Antibody Fv variants against a PEP-utilizing enzyme from Actinomycetes

Target sequence: MSTPHPEAAPGEVLLTGIAAGPGTAVGPARIVGGPDDFARFRPGDVLVCRTTSPAWTPLLATACAVVTETGGLSAHAAIVARELGIPAVVAAPKAMITLTDGLLVRVDGTRGHVAVPNAGRI

Starting Fv: VH: EVQLVESGGGLVQPGGSLRLSCAASGFTLSLFGMNWVRQAPGKGLEWVGQILLIPLGVTTHYAESVKGRFTISRDDSKNSLYLQMNSLKTEDTAVYYCARYNPHKNMVDYWGQGTTVTVSS VL: DIVMTQTPLSLSVTPGQPASISCKSSQSLVNKNGINLLNWVLQKPGQSPQRLIYEASKRASGVPDRFSGSGSGTDFTLKISRVEAEDVGVYYCMQSYEGVTFGQGTKLEIK

Predicted complex (target, then binder):
Amino acid sequence: MSTPHPEAAPGEVLLTGIAAGPGTAVGPARIVGGPDDFARFRPGDVLVCRTTSPAWTPLLATACAVVTETGGLSAHAAIVARELGIPAVVAAPKAMITLTDGLLVRVDGTRGHVAVPNAGRI
Amino acid sequence: EVQLVESGGGLVQPGGSLRLSCAASGFTLSLFGMNWVRQAPGKGLEWVGQILLIPLGVTTHYAESVKGRFTISRDDSKNSLYLQMNSLKTEDTAVYYCARYNPHKNMVDYWGQGTTVTVSS
Amino acid sequence: DIVMTQTPLSLSVTPGQPASISCKSSQSLVNKNGINLLNWVLQKPGQSPQRLIYEASKRASGVPDRFSGSGSGTDFTLKISRVEAEDVGVYYCMQSYEGVTFGQGTKLEIK
């Protein structure tokens, strides 16, 4: 029997992908499908999307971390995340459906994990 | 290596206009916030204005003393920041610096060498 | 506008001795995430300003550990545990909570 996603154990890994930008950050997942969703994004959100391009630069520059479903170490999201010094996990299959919009997550760009935040985090 | 190089300073009469440039190298300017800061001769640092990223683009903010007279812009294809200064006053005489702001560290981390603006009759 | 007040405005220090600079803001600089939006900046003679401390207490890359920042809310302190000749210059606190405001600067000199 599985539990609802928000009640998963602290530290539980929800997604694995490529470690594309080192570091960790905690923030609400913001599922962004395209430009029509940009207005919902808030500074400090975790950007969760399929891929990025130059038009996504303002979201990347204001995100605390980024998670993409596709790409690699040379993808736009990965290159920009490393320049900004924010955590990035790329090539994480099904990230946009696995993560619930607004779900508080810990992005570990050093290990390539998206996880439930550690105990004591809000 | 991150570098910022200001240019465009010079002597101008009160009421005149001048455009300053800040050429960025070693980083993508459009990914960071940018500030203009000035320093009058023998005085401290005074903020002029900033251009910051927001999810829908950019926003600009100005010190009250320059609002309505100065305009900040950037040209991403040239990796350059600009300060358009109109209706110049003698109190605008200063060295003008551009400075990079990293919002993920909440830090002004790199400064240019400055360019001198003198507003005098 | 947020007013930043530094004290003292001038310090003269024997090399190897400590120095302390106070910075007070007219309102709290703590953002919604509990972070103090306060920088310290150094301008050495004849040079452009350079980063020193961010988020009130974190040293910028390359800054010696004899520099430390402390404080929260409205009261902040920069300390140099042992002043060296290369530390001369003008120290500014700077808020980035709403726009940017600098303190008046504190000139540090060697006796």
């Amino acid at each position: 029997m599985s539990t609802p996603h928000p009640e998963a154990a602290p530290g539980e890994v929800l997604l694995t992908g490529i470690a594309a930008g080192p570091g960790t950050a905690v923030g609400p997942a913001r599922i962004v499908g395209g430009p029509d969703d940009f207005a919902r994004f808030r500074p400090g959100d975790v950007l969760v999307c399929r891929t990025t391009s130059p038009a996504w630069t303002p979201l990347l520059a204001t995100a605390c971390a980024v998670v993409t479903e596709t790409g690699g170490l040379s993808a736009h999201a990965a290159i920009v995340a490393r320049e900004l010094g924010i955590p990035a996990v790329v090539a994480a299959p099904k990230a946009m459906i696995t993560l619930t919009d607004g779900l508080l997550v810990r992005v570990d760009g050093t290990r390539g994990h998206v996880a439930v935040p550690n105990a004591g985090r809000i | 290596e991150v570098q910022l190089v200001e240019s465009g300073g010079g002597l101008v009469q009160p009421g005149g206009s001048l455009r300053l440039s800040c050429a960025a190298s070693g980083f993508t300017l459009s990914l960071f916030g940018m500030n203009w800061v000035r320093q009058a001769p023998g005085k401290g640092l005074e903020w002029v204005g900033q251009i910051l990223l927001i999810p829908l683009g950019v926003t600009t903010h100005y010190a009250e003393s320059v609002k309505g007279r100065f305009t900040i812009s950037r040209d991403d294809s040239k990796n350059s920041l600009y300060l358009q200064m109109n209706s110049l006053k003698t109190e605008d005489t200063a060295v003008y610096y551009c400075a990079r702001y990293n919002p993920h560290k909440n830090m002004v981390d790199y400064w240019g060498q400055g360019t001198t603006v003198t507003v005098s009759s | 506008d947020i007013v930043m007040t530094q004290t003292p405005l001038s310090l003269s220090v024997t090399p190897g001795q400590p120095a302390s600079i106070s910075c007070k803001s007219s309102q709290s600089l703590v953002n919604k995430n509990g972070i103090n939006l306060l920088n310290w900046v150094l301008q050495k003679p004849g040079q452009s300003p350079q980063r020193l401390i961010y988020e009130a207490s974190k040293r910028a890359s390359g800054v010696p550990d004899r520099f430390s920042g402390s404080g929260s809310g409205t009261d902040f302190t920069l300390k140099i545990s042992r002043v060296e000749a290369e530390d001369v210059g003008v120290y500014y606190c700077m808020q980035s909570y709403e726009g940017v405001t600098f303190g008046q600067g504190t000139k540090l000199e060697i006796k």

Numbering runs sequentially along each chain. Antibody residues carry H: for heavy or L: for light, and residues without a prefix belong to the enzyme. All structures and outcomes here were computed, and none was measured.

The site combined helical and loop residues of the enzyme and was met by the heavy chain. In CDR-H1, H:T28 hydrogen-bonded to E83, H:L31 lay against T57, V80, E83 and L84, and H:F32 rested on E83 and L84. In CDR-H2, H:L53 contacted A61, H:P55 met F41 and P43, and H:L56 reached F38. In CDR-H3, H:H104 hydrogen-bonded to the backbone of A61 and A63 and sat against T62, L84 and I86. Each design was built on and compared with the best so far, called the reference.

The first design changed L to E at position H:31, and predicted affinity decreased sharply. The leucine had covered a largely nonpolar patch around V80 and L84, whereas the variant had no reliable placement on the enzyme. A carboxylate would probably be costly to bury there, especially beside E83. The starting Fv remained the reference.

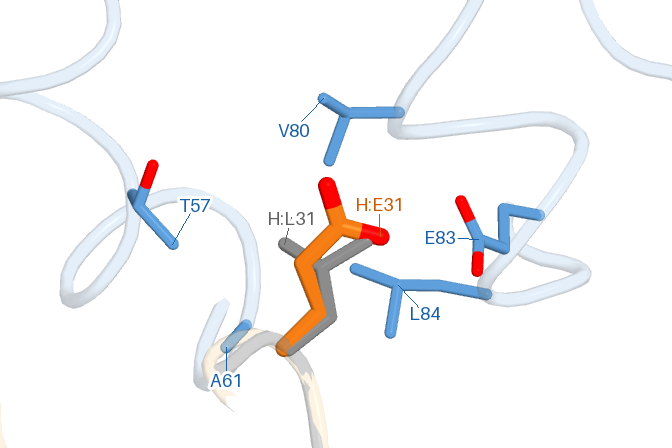
L to E at H:31, overlaid on the earlier pose near T57, V80, E83 and L84, with the old side chain gray, the new one orange and target residues blue. Dashes in these pictures mark polar contacts in a single prediction; the discussion ignores those that don't recur across predictions.

With F to V at position H:32, the design came out far behind in the prediction and was dropped. Its binding position was too uncertain to give new contacts. Valine is short and branched, and likely could not reach the surface of E83 and L84 that the ring had covered.

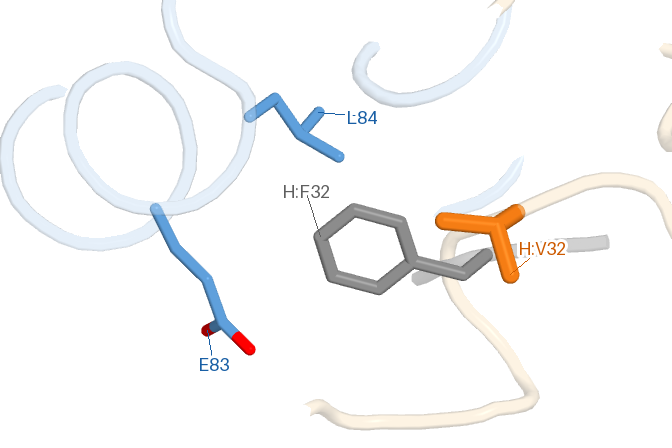
F to V at H:32, with target residues E83 and L84.

Next, F to H at position H:32 was paired with H to F at position H:104. Together they were predicted to destabilize the complex severely, and neither was kept. No trustworthy docking emerged. One edit put a more polar ring by L84, and the other removed the ring nitrogens able to bond to the target backbone, so either could have been responsible.

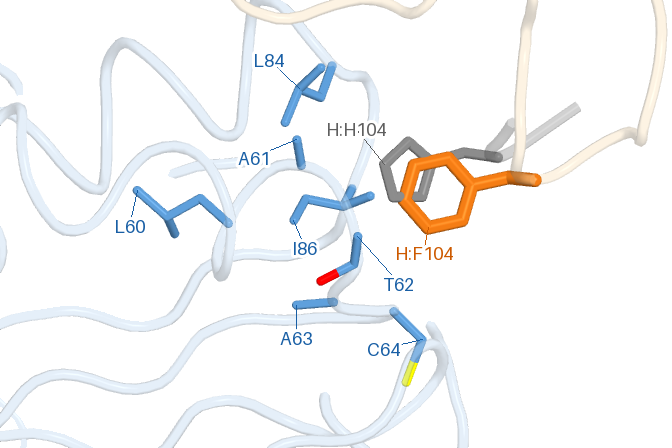
H to F at H:104, with target residues A61, T62, A63, L84 and I86.

Changing H to K at position H:104 lowered predicted affinity steeply, so histidine stayed. The model could not place this variant with confidence. Lysine can donate hydrogen bonds, but its flexible, charged chain may be a poor substitute for a compact ring between the A61 and A63 backbone and the nonpolar L84 and I86.

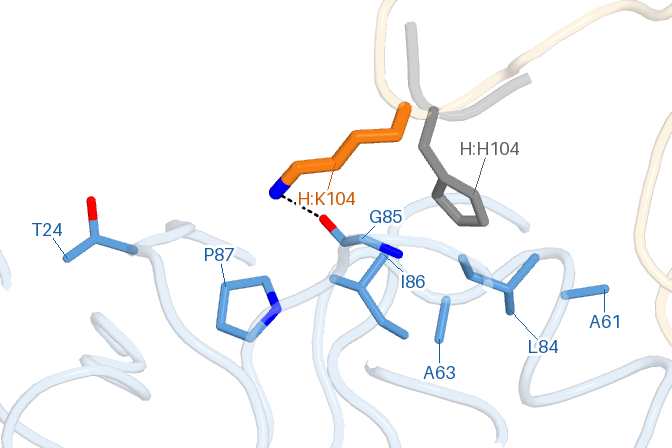
H to K at H:104, with target residues A61, A63, L84 and I86.

After F to W at position H:32, the modelled interface improved, and this design became the reference. Phenylalanine had contacted E83 and L84, while tryptophan lay against L84 alone. The larger ring may have covered that leucine better, although the contacts themselves did not explain the gain.

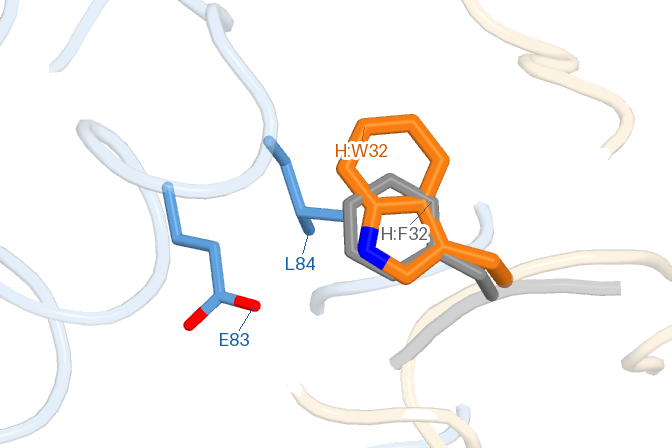
F to W at H:32, with target residues E83 and L84.

An edit of G to V at position L:34, in CDR-L1, left predicted affinity about the same. Neither residue made lasting contact with the enzyme. H:L56 picked up A39 elsewhere, to no evident benefit, and the edit was not carried forward.

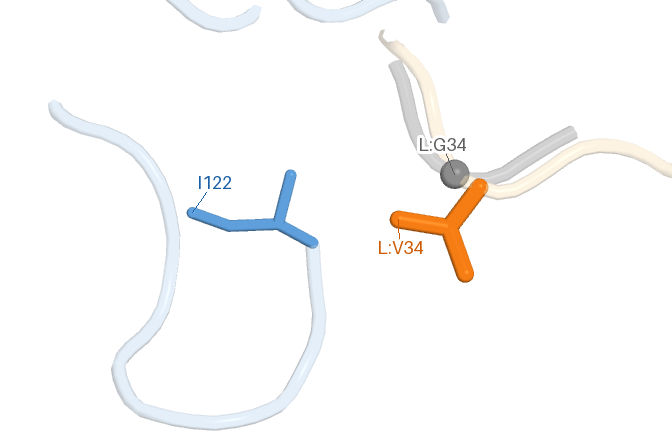
G to V at L:34, with target residue I122.

The design combining F to I at position H:27 with L to V at position H:31 finished roughly level in the prediction. Both residues at H:27 only grazed E83. H:V31 kept L84 and met T57 but lacked the leucine's contacts with V80 and E83. Meanwhile E83 gained a hydrogen bond from H:W32 and lost one from H:T28. These exchanges may have cancelled out, and the reference stood.

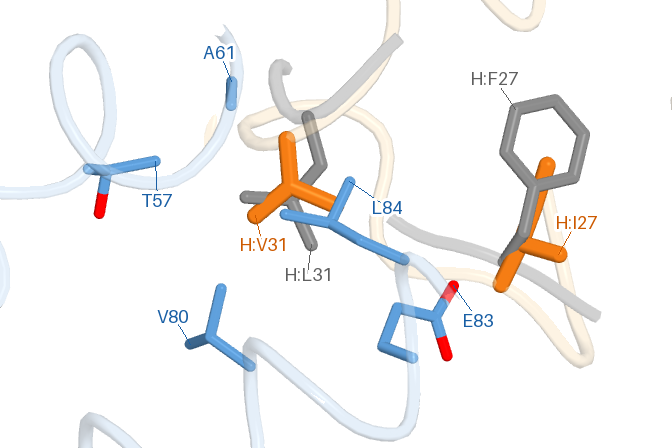
L to V at H:31 and F to I at H:27, with target residues T57, V80, E83 and L84.

When I to L at position H:54 was combined with P to R at position H:103, predicted affinity increased, and both edits entered the reference. H:54 skimmed P58 and T62 before and after. The proline had only brushed A61, whereas H:R103 lay against T62 and hydrogen-bonded to its backbone. H:P55 also gained T62 and H:L56 gained A39, while H:L53 eased away from A61. Arginine's reach and hydrogen-bond donors offered a plausible explanation, but neither edit was tested alone.

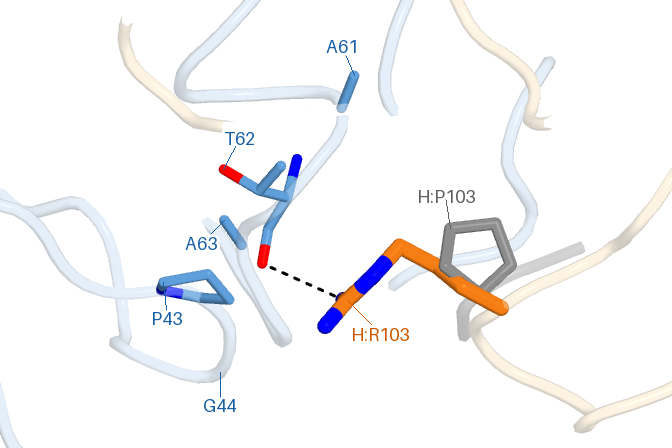
P to R at H:103, with target residues P43, G44, A61, T62 and A63.

The edit H to Y at position H:104 put the design behind in the prediction and was discarded. In the current reference, histidine rested only on I86. Tyrosine kept that contact, added L84 and hydrogen-bonded to the backbone of A61 and A63. The richer contacts did not account for the loss, though the larger ring may have carried a cost in fit.

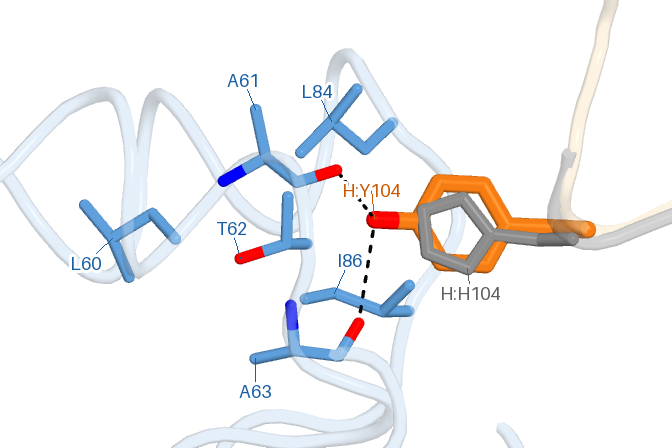
H to Y at H:104, with target residues A61, A63, L84 and I86.

With T to G at position H:28 and P to W at position H:55, the modelled interface deteriorated greatly, and the reference was retained. No dependable bound arrangement was found. H:T28 had hydrogen-bonded to E83, and H:P55 had nestled against F41, R42, P43 and T62. Losing the hydroxyl, loosening either loop or crowding the proline's site could each have contributed.

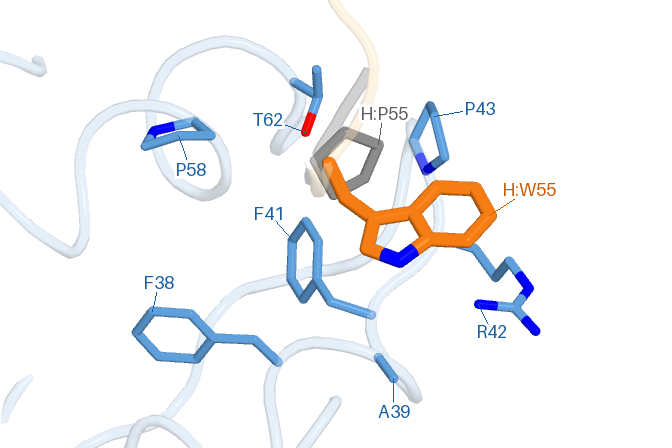
P to W at H:55, with target residues F38, F41, R42, P43 and T62.

Edits of L to I at position H:31 and R to I at position H:103 were predicted to destabilize the complex and were not adopted. H:I31 traded V80 for T57 while keeping E83 and L84. H:I103 lost the arginine's packing and hydrogen bond at T62 and scarcely reached A61, although H:H104 gained contact with T62. The lost arginine interactions seemed a likely cause, but the two edits could not be separated.

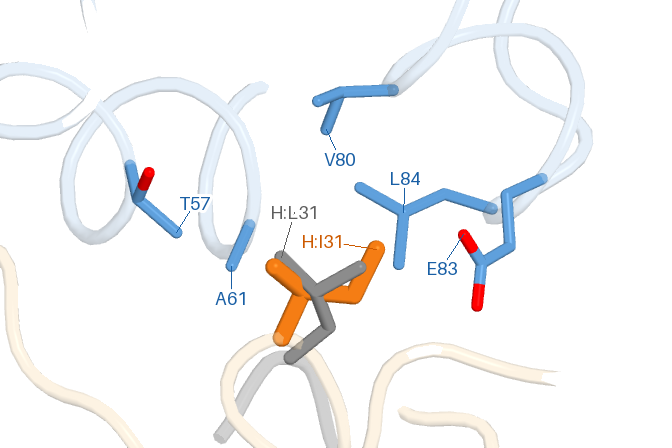
L to I at H:31, with target residues T57, V80, E83 and L84.

Another design carried P to Y at position H:55 and R to Y at position H:103. It fell far behind in the prediction and was set aside. Both original residues had contacted T62, and the variant's position on the enzyme was unresolved. An aromatic ring at H:55 again accompanied a large loss, suggesting limited room, though again a second edit clouded the reading.

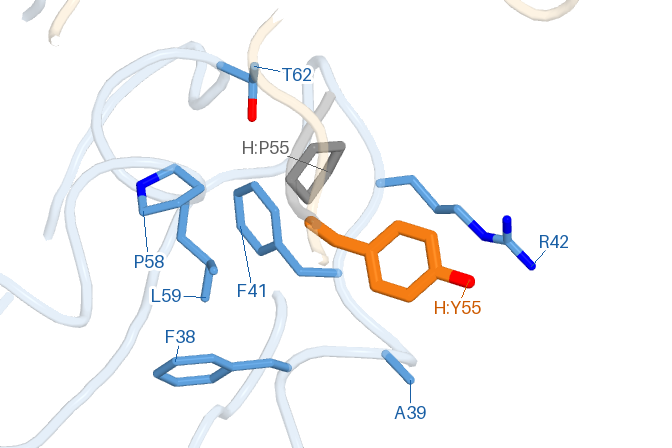
P to Y at H:55, with target residues F38, F41, R42, P58 and T62.

For W to Y at position H:32 together with Y to L at position L:97, predicted affinity decreased, and neither edit was retained. H:Y32 still lay against L84 and added a hydrogen bond to the E83 backbone. L:97, in CDR-L3, had no persistent target contact in either form. The smaller ring at H:32 was the more direct suspect, but an indirect light-chain effect remained possible.

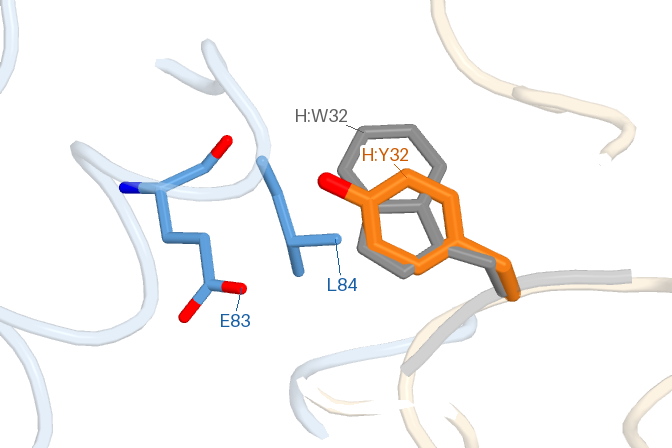
W to Y at H:32, with target residues E83 and L84.

Switching E to K at position L:98 made essentially no difference to the prediction, so the reference was unchanged. Neither side chain engaged the enzyme consistently, which probably explained why this CDR-L3 position tolerated a charge reversal.

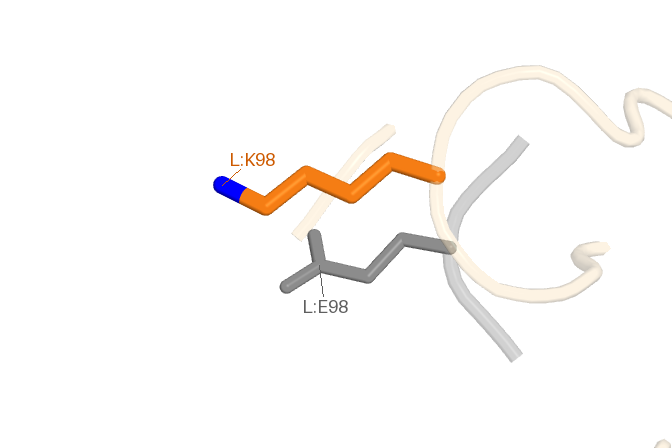
E to K at L:98, with no target residue near enough to be drawn.

With L to V at position H:53, the design came out ahead in the prediction and became the reference. Leucine had only grazed A61 and T62, whereas valine sat against P58, A61 and T62, and H:L31 gained A61. The shorter side chain may have let CDR-H2 settle closer to this helical surface.

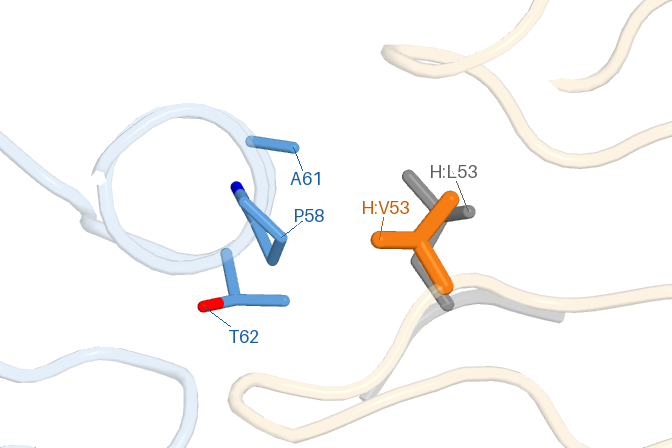
L to V at H:53, with target residues P58, A61 and T62.

That design was the best overall, far ahead of the start in the prediction and with a confidently modelled interface. It carried F to W at H:32, L to V at H:53, I to L at H:54 and P to R at H:103.

Final Fv: VH: EVQLVESGGGLVQPGGSLRLSCAASGFTLSLWGMNWVRQAPGKGLEWVGQILVLPLGVTTHYAESVKGRFTISRDDSKNSLYLQMNSLKTEDTAVYYCARYNRHKNMVDYWGQGTTVTVSS VL: DIVMTQTPLSLSVTPGQPASISCKSSQSLVNKNGINLLNWVLQKPGQSPQRLIYEASKRASGVPDRFSGSGSGTDFTLKISRVEAEDVGVYYCMQSYEGVTFGQGTKLEIK

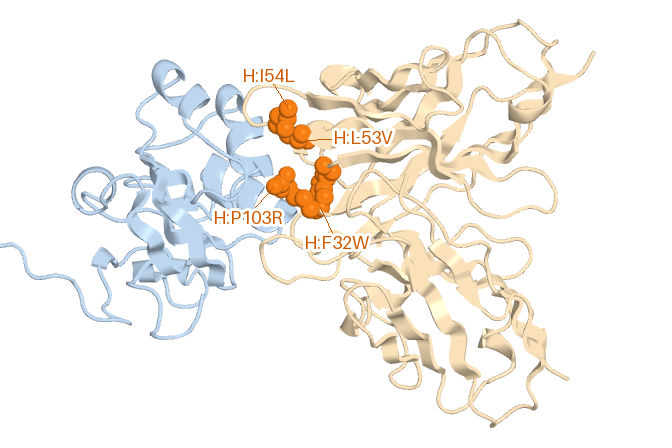
The whole final complex, with the target pale blue, the binder pale orange and side chains that differ from the start as orange spheres.

Against this target, the predictions favored a heavy-chain interface of close, mostly nonpolar packing. In CDR-H1 that meant threonine at H:28 hydrogen-bonding to E83, an aliphatic residue such as leucine at H:31 over T57, A61, V80 and L84, and a large aromatic ring at H:32, preferably tryptophan, against E83 and L84. In CDR-H2 it meant compact valine at H:53 on P58, A61 and T62, and proline at H:55 on F41, P43 and T62, with the unvaried H:L56 covering F38 and A39. In CDR-H3, the favored design had histidine at H:104 beside I86 and arginine at H:103 against T62, although the arginine's hydrogen bond was absent from the final model.

The predictions disfavored glutamate at H:31, valine at H:32, lysine or tyrosine at H:104 and, on the evidence of paired edits only, bulky aromatics at H:55. Light-chain edits away from the interface brought no predicted gain, and side-chain fit appeared to be a better guide than added hydrogen bonds.